# Designing an antibody Fv against YqiB

The target was the uncharacterized protein YqiB from Escherichia coli O157:H7: MKRYTPDFPEMMRLCEMNFSQLRRLLPRNDAPGETVSYQVANAQYRLTIVESTRYTTLVTIEQTAPAISYWSLPSMTVRLYHDAMVAEVCSSQQIFRFKARYDYPNKKLHQRDEKHQINQFLADWLRYCLAHGAMAIPVY

The starting Fv, with heavy (HC) and light (LC) chains each numbered sequentially, was: VH: QITLKESGPTLVKPTQTLTLTCTVSGFSMGLYLVNWIRQPPGKALEWLGVIANDEPTNYNAAFMSRLTITKDNSKNQVVLTMNNMDPVDTATYYCARPGFFSPSGGFAYWGQGTLVTVSS VL: DIQMTQSPSSLSASVGDRVTITCKASQDIDYTVAWYQQKPGKAPKLLIYDNSYRQTGVPDRFSGSGYGTDFTFTISSLQPEDIATYFCQQWTGNTATFGQGTKLEIK

Here is the predicted structure of the unmutated complex.
Amino acid sequence: MKRYTPDFPEMMRLCEMNFSQLRRLLPRNDAPGETVSYQVANAQYRLTIVESTRYTTLVTIEQTAPAISYWSLPSMTVRLYHDAMVAEVCSSQQIFRFKARYDYPNKKLHQRDEKHQINQFLADWLRYCLAHGAMAIPVY
Amino acid sequence: QITLKESGPTLVKPTQTLTLTCTVSGFSMGLYLVNWIRQPPGKALEWLGVIANDEPTNYNAAFMSRLTITKDNSKNQVVLTMNNMDPVDTATYYCARPGFFSPSGGFAYWGQGTLVTVSS
Amino acid sequence: DIQMTQSPSSLSASVGDRVTITCKASQDIDYTVAWYQQKPGKAPKLLIYDNSYRQTGVPDRFSGSGYGTDFTFTISSLQPEDIATYFCQQWTGNTATFGQGTKLEIK
């Protein structure tokens, strides 16, 4: 059985990078309900502002095309913390199962490993968008 | 650290059922889908199929009548079952994961492969 | 199913040569092509994805180009460690299809 060893400096760097890259893709207007859509290679994604406060912004990321379920990005809800300049995934389609499965005392290190993995997933998506030159799609 | 490892190697007799287990670590199988791919000696790779969230999903049509892929998220395992094995099914079997969800992103992470020999 | 026809089946070249391998798809796949290197007894290694993007850690002498049905993989200056078999792959829709491979040898 593999033993998880947390790397806090790496996790902090990951969340800081995610914040920096994700904020470049957000709608200019951060009012709740505002959206922006992107074409990235053969896929389309939509970012929606869910909540916006002085301290945090909550955003959803979802794939809107193609609608092939096994190749689609799971939807993600991401919180940006303005003071700390970090972003973390708060929920995803996988996170609903993640929250239901965890026993808090015995699972602390397991939860950190899974939290690291989901935030790495966000980082992978952001890198993919940058590598393919994400192109904003006009909204009406 | 992302790893995938196939069980085996395995010797089976014609008509028997093959079962292979891929054990993974370093990623969530709900976020990145594990695929099965095989390579007969000296021949091209053949994609066999993929599963998400315990649903039968996508199998190569040439194999779908005898192929079952299942997974156990709590054990980080993906299981390939193939019925009615024949000597032409002799191959190295791989489990692999794409680099990202892109339909064209290719398989960035592979297991070392396991030899399955089908002979009398 | 989409067929990927790869050519040549084998190729001999000298260190420093420019090497070109092609794949032809049986129907239009835009640019959804990946290229792999495989050494004997090893799993394939992804070099190029989405036609022209190098996987992390892949030297810049490896490149891909093409669109539609005709795709080209190039090694700009062959190195001794590049001896391997090279495969193209498409993933359009729900399935993956691979080329037959090109065995590359040093003269």

Nothing here rests on binding measurements; every structure and outcome is a prediction.

Step 1. HC L31F with HC T57A, compared with the starting design, was predicted to preserve affinity. HC L31 had rested against target Q94, I118 and F121. Phenylalanine kept the last two and reached target P74 and S92, while HC 57 made no stable contact in either form. The pose shifted, gaining salt bridges to target R97 and R101 but shedding contacts with W71 and Y128. These changes may have cancelled out, and the starting design remained the current lead.

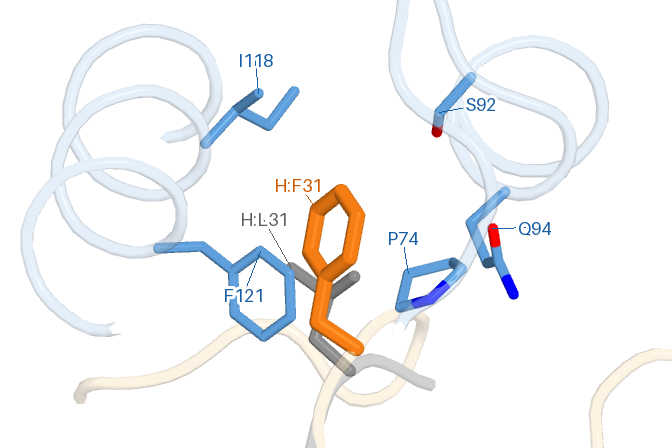
HC L31F near target P74, S92, Q94, I118 and F121, with the old side chain gray, the new one orange and target residues blue. Dashes in these pictures mark polar contacts in a single prediction; the text goes by what most predictions agree on, which may be fewer bonds.

Step 2. With HC T57W and LC Y31L, binding was expected to stay level with the current lead. HC T57 had no stable partner, and LC Y31 only grazed target A41 and N42. The variant could not be placed reliably on the target, so contacts offered no explanation. Neither replacement was kept.

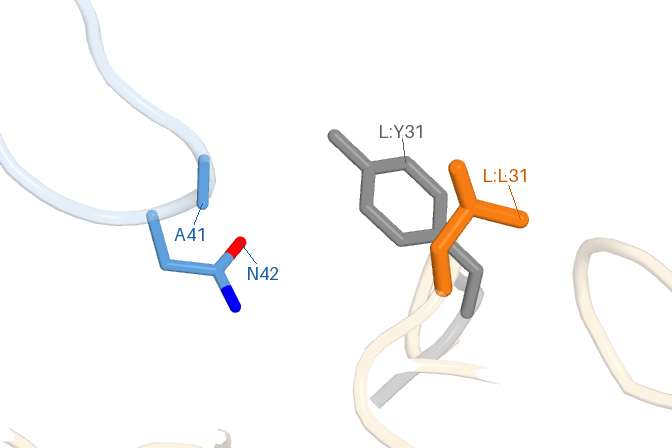
LC Y31L with target A41 and N42.

Step 3. According to the model, HC N53H with HC F101P probably boosted affinity. HC 53 merely exchanged a faint contact with target Q94 for one with Y70. In CDR-H3, proline gave up phenylalanine's contact with target S72, kept L73 and F121, and added D124 and W125. Its compact ring restricts the backbone and may have fitted the loop against this helical surface, although neither replacement was tested alone. Both were carried forward.

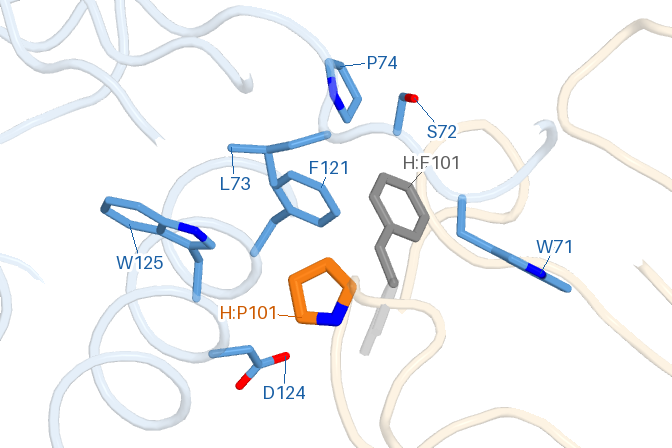
HC F101P among target W71, S72, L73, P74, F121, D124 and W125.

Step 4. Combining HC Y32W, HC L33N, HC N58G and LC T32Y was likely an improvement. HC W32 lay against target F121 and D124, giving up tyrosine's hydrogen bond to the latter. HC 33 traded packing on target W71 for a hydrogen bond to the backbone of Y70, from which HC 58 largely withdrew. Where threonine had skimmed target N42, LC Y32 packed against A41 and N42 and hydrogen-bonded to their backbones. HC H53 also gained a bond to target S72. The new polar contacts plausibly helped, and all four replacements were kept.

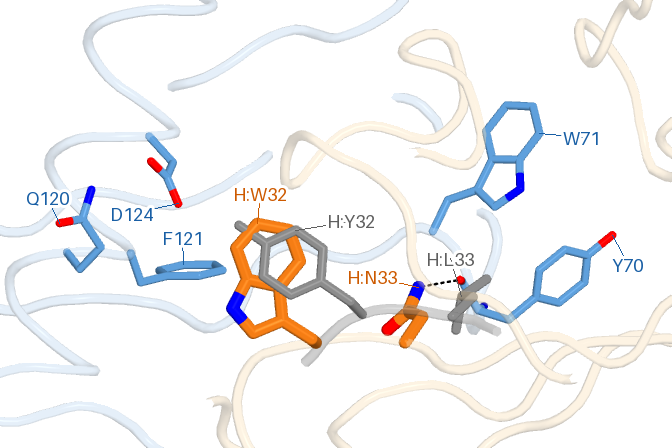
HC Y32W and HC L33N with target Y70, W71, Q120, F121 and D124.

Step 5. The form carrying HC G30T and LC N94D performed better than the current lead in the model. HC 30 still only brushed target P74, and LC 94 retained its backbone hydrogen bond to target Y70. HC P98 gained packing on target W71, but the contacts at the replaced positions did not explain the gain. Both replacements were adopted.

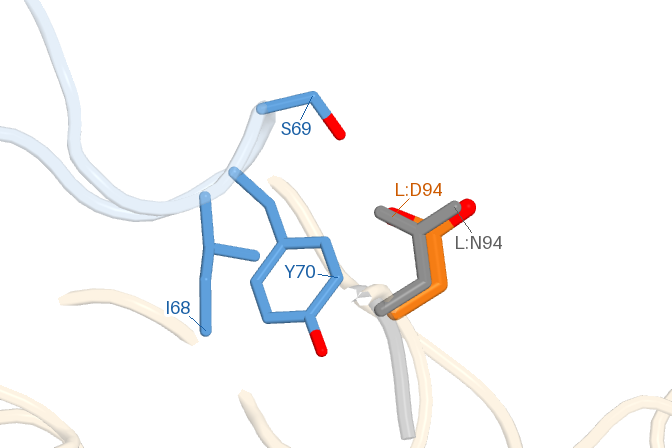
LC N94D beside target I68, S69 and Y70.

Step 6. LC D94Y was predicted to leave affinity about unchanged. Tyrosine added packing on target I68 and preserved the bond to Y70, as a backbone interaction can survive a change of side chain. Elsewhere, HC contacts were both gained and lost around target S69 to S72. The current lead kept aspartate.

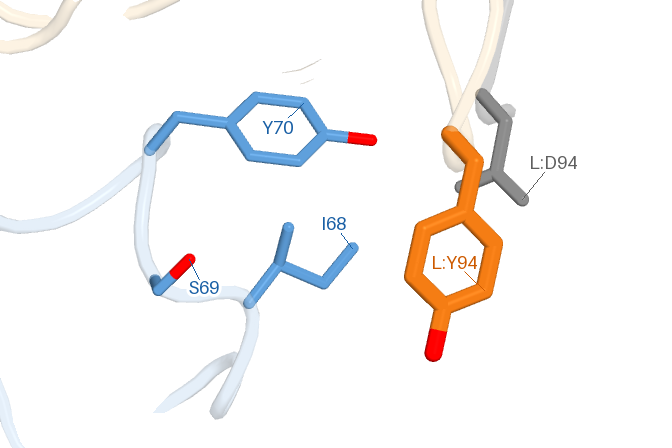
LC D94Y beside target I68, S69 and Y70.

Step 7. With LC Y49L, binding was expected to decrease relative to the current lead. This framework tyrosine had lightly touched target Y128 and H132, whereas the shorter leucine held no lasting contact. Lost reach may have mattered, though several HC contacts also rearranged. Tyrosine stayed.

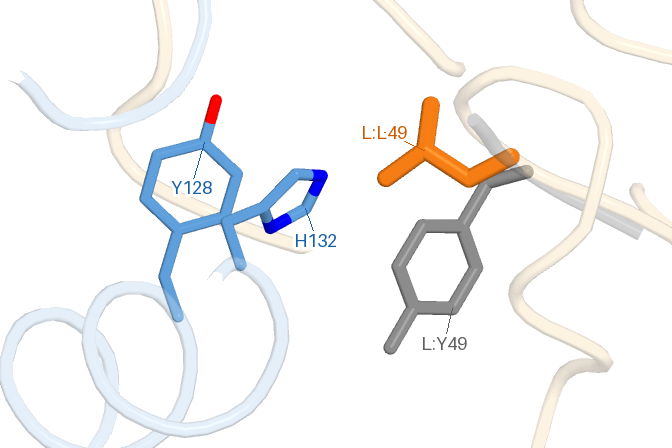
LC Y49L with target Y128 and H132.

Step 8. Per the model, HC P56N with HC A108G probably raised affinity. In CDR-H2, proline had grazed target Y70, while asparagine settled against S69. HC 108 had no stable target contact before or after. Among other shifts, HC N33 and HC A52 engaged target Y70, and LC Y49 packed on target Y128. Both replacements allow more backbone freedom, which perhaps let the loops adjust, and both were kept.

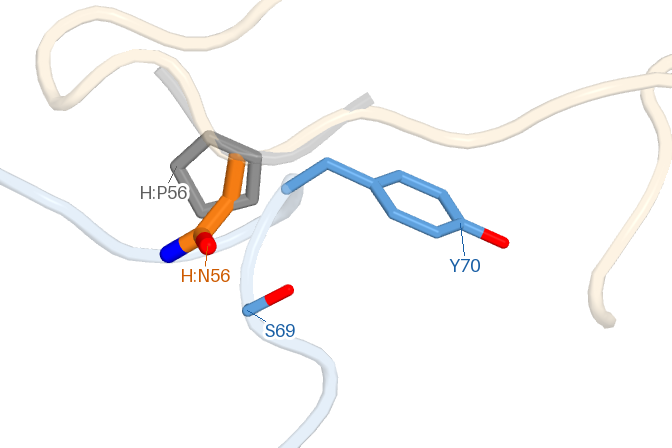
HC P56N beside target S69 and Y70.

Step 9. HC H53F with HC G105S was likely a wash. Histidine had packed on target P74 and hydrogen-bonded to both the backbone and side chain of S72. Phenylalanine cannot form those bonds and instead covered target S72, L73, P74, Q93 and Q94, which may have compensated. HC 105 went from grazing target Y128 to packing against it. The pair was set aside.

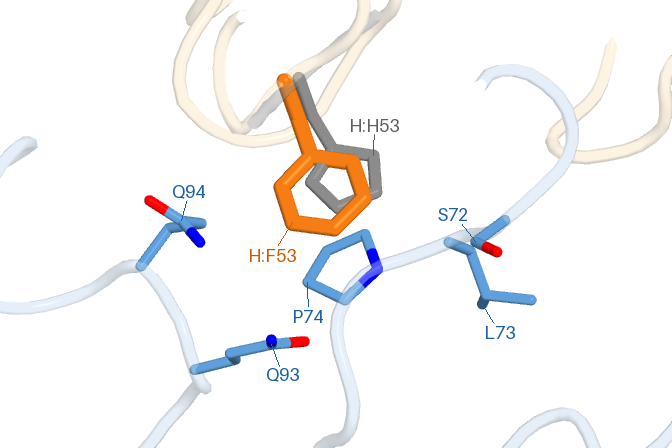
HC H53F among target S72, L73, P74, Q93 and Q94.

Step 10. The form with HC L31W and HC G58F performed far worse than the current lead in the model. Tryptophan extended leucine's contacts with target I118 and F121 to P74, M76, S92 and I95. Phenylalanine pressed on target S69 and Y70, where glycine had hardly reached. However, HC V50 and HC A52 left target Y70, and HC H53 lost a bond to target S72. The added bulk may have displaced more useful interactions, and both replacements were discarded.

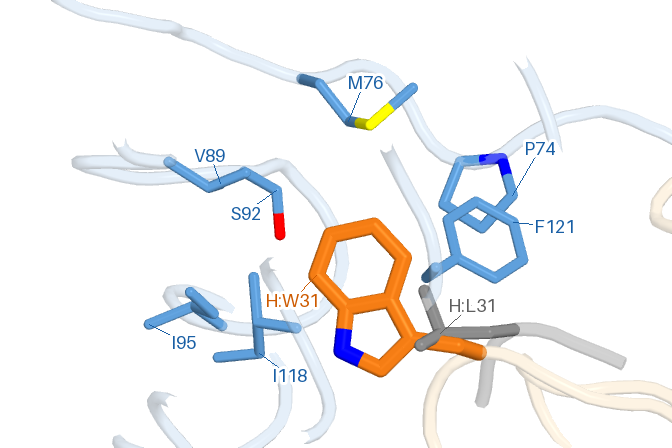
HC L31W among target P74, M76, V89, S92, I95, I118 and F121.

Step 11. LC Y49I with LC W91M, compared with the current lead, was predicted to maintain affinity. Isoleucine kept target Y128 but lost H132, and methionine kept target W71 but lost Y70. Two hydrogen bonds to target Y70 also disappeared, perhaps offset by new contacts from HC N33 and HC N56. Neither replacement was retained.

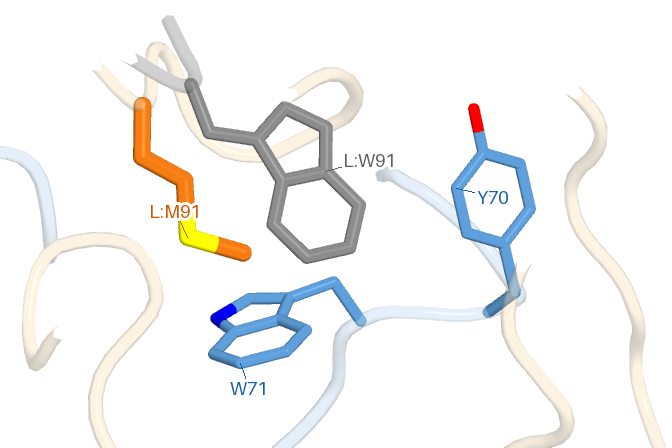
LC W91M beside target Y70 and W71.

Step 12. With HC G105S alone, binding was expected to increase slightly. Serine, like glycine, made only glancing contact with target Y128, so contacts did not account for the difference. It may have steadied CDR-H3, being less flexible than glycine. It joined the current lead.

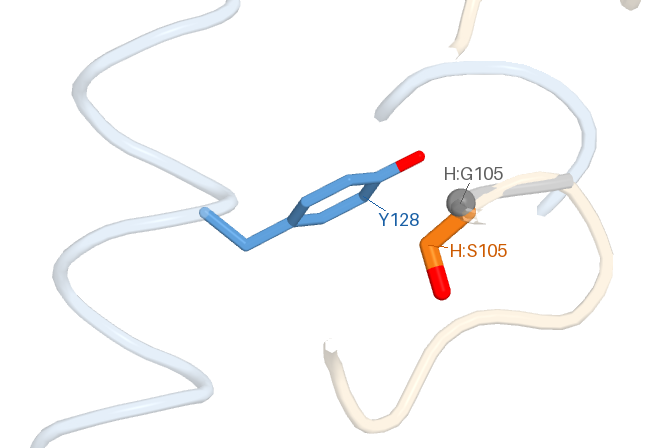
HC G105S near target Y128.

Step 13. By the model's estimate, HC H53Y probably did not alter affinity. Tyrosine exchanged histidine's hydrogen bonds to target S72 for packing across S72, L73, P74 and Q94, plus a backbone bond to R97. HC E55 also formed a salt bridge with target R101. The new contacts apparently only balanced those lost, and histidine stayed.

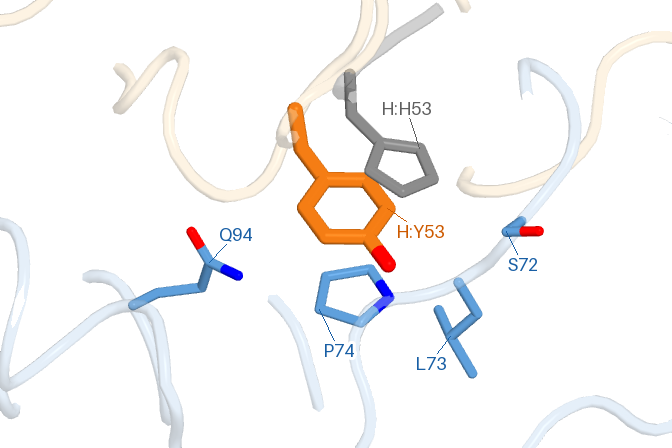
HC H53Y among target S72, L73, P74 and Q94.

Step 14. HC H53F with HC G99T was likely neutral. Phenylalanine again sacrificed the bonds to target S72, this time lying against L73, P74 and I95, while HC 99 found no stable partner in either form. Wider packing at HC 53 once more seemed an even trade, and the current lead was unchanged.

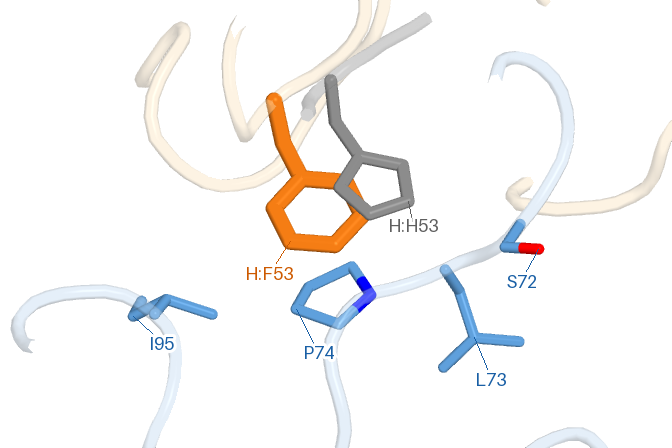
HC H53F among target S72, L73, P74 and I95.

Step 15. The form bearing HC F100I and LC T92S performed worse than the current lead in the model. Isoleucine still met target Y128, but without an aromatic ring, and LC 92 lost its faint contact with target W71. HC W32 left target D124, and HC H53 lost both bonds to target S72. These losses may have outweighed new bonds to target S69, though neither replacement could be blamed alone. Both were dropped.

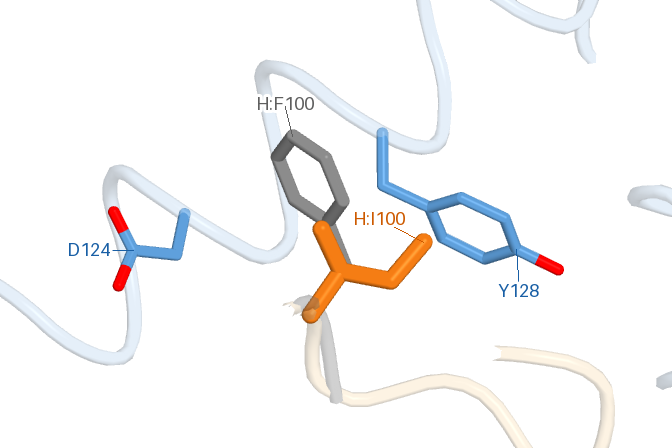
HC F100I with target D124 and Y128.

Step 16. HC N56Y with HC T57I was predicted to reduce affinity relative to the current lead. Tyrosine added target Y70 to asparagine's contact with S69, while HC 57 still only skimmed target Y70. Despite gains elsewhere, HC H53 lost a bond to target S72, possibly because the larger residues moved CDR-H2. Neither was kept.

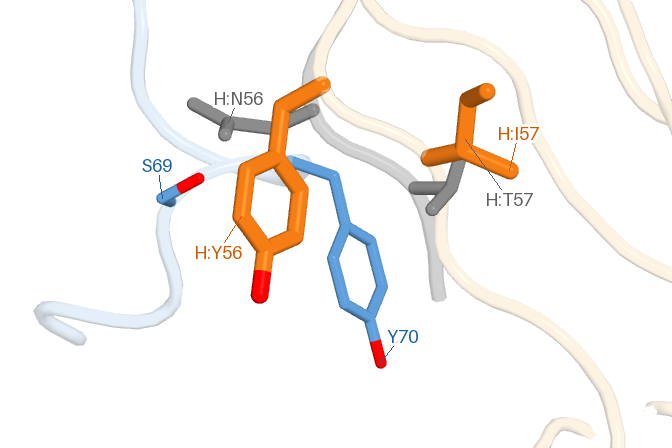
HC N56Y and HC T57I beside target S69 and Y70.

The best design emerged from step 12 and was predicted to be far better than the start. It carried G30T, Y32W, L33N, N53H, P56N, N58G, F101P, G105S and A108G on HC, and T32Y and N94D on LC: VH: QITLKESGPTLVKPTQTLTLTCTVSGFSMTLWNVNWIRQPPGKALEWLGVIAHDENTGYNAAFMSRLTITKDNSKNQVVLTMNNMDPVDTATYYCARPGFPSPSSGFGYWGQGTLVTVSS VL: DIQMTQSPSSLSASVGDRVTITCKASQDIDYYVAWYQQKPGKAPKLLIYDNSYRQTGVPDRFSGSGYGTDFTFTISSLQPEDIATYFCQQWTGDTATFGQGTKLEIK

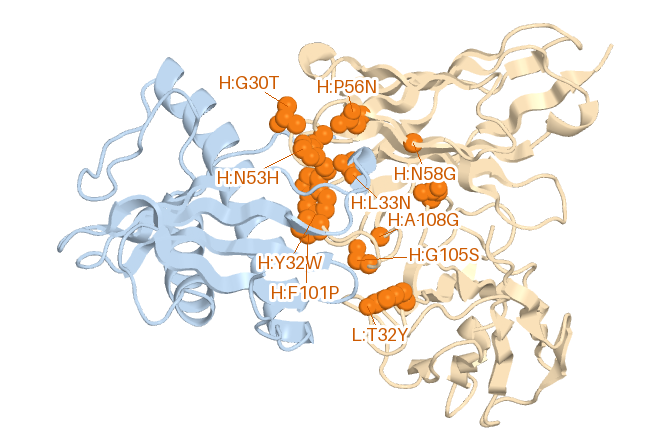
The final complex, with the target pale blue, the binder pale orange and side chains that differ from the start as orange spheres.

In this confidently modelled interface, the predictions favored nonpolar and aromatic side chains along the target's helical face: HC L31, HC W32 and HC P101 around target F121, HC F100 and LC Y49 on target Y128, and LC Y53 on target H132. Small polar side chains at HC S102, HC S104 and LC D50 added hydrogen bonds to target Y128.

Elsewhere, they favored side chains able to hydrogen-bond to the target's backbone: HC N33 at target Y70, HC H53 at target S72, and LC Y32 at target A41 and N42. LC W91 covered target Y70 and W71, although methionine was tolerated there, as were other aromatic rings at HC 53.

The predictions disfavored leucine at LC 49, HC F100I paired with LC T92S, and added bulk at HC 56 and 57 together or, especially, HC 31 and 58 together. Extra contact alone did not reliably improve predicted binding when it came at the cost of existing packing and hydrogen bonds.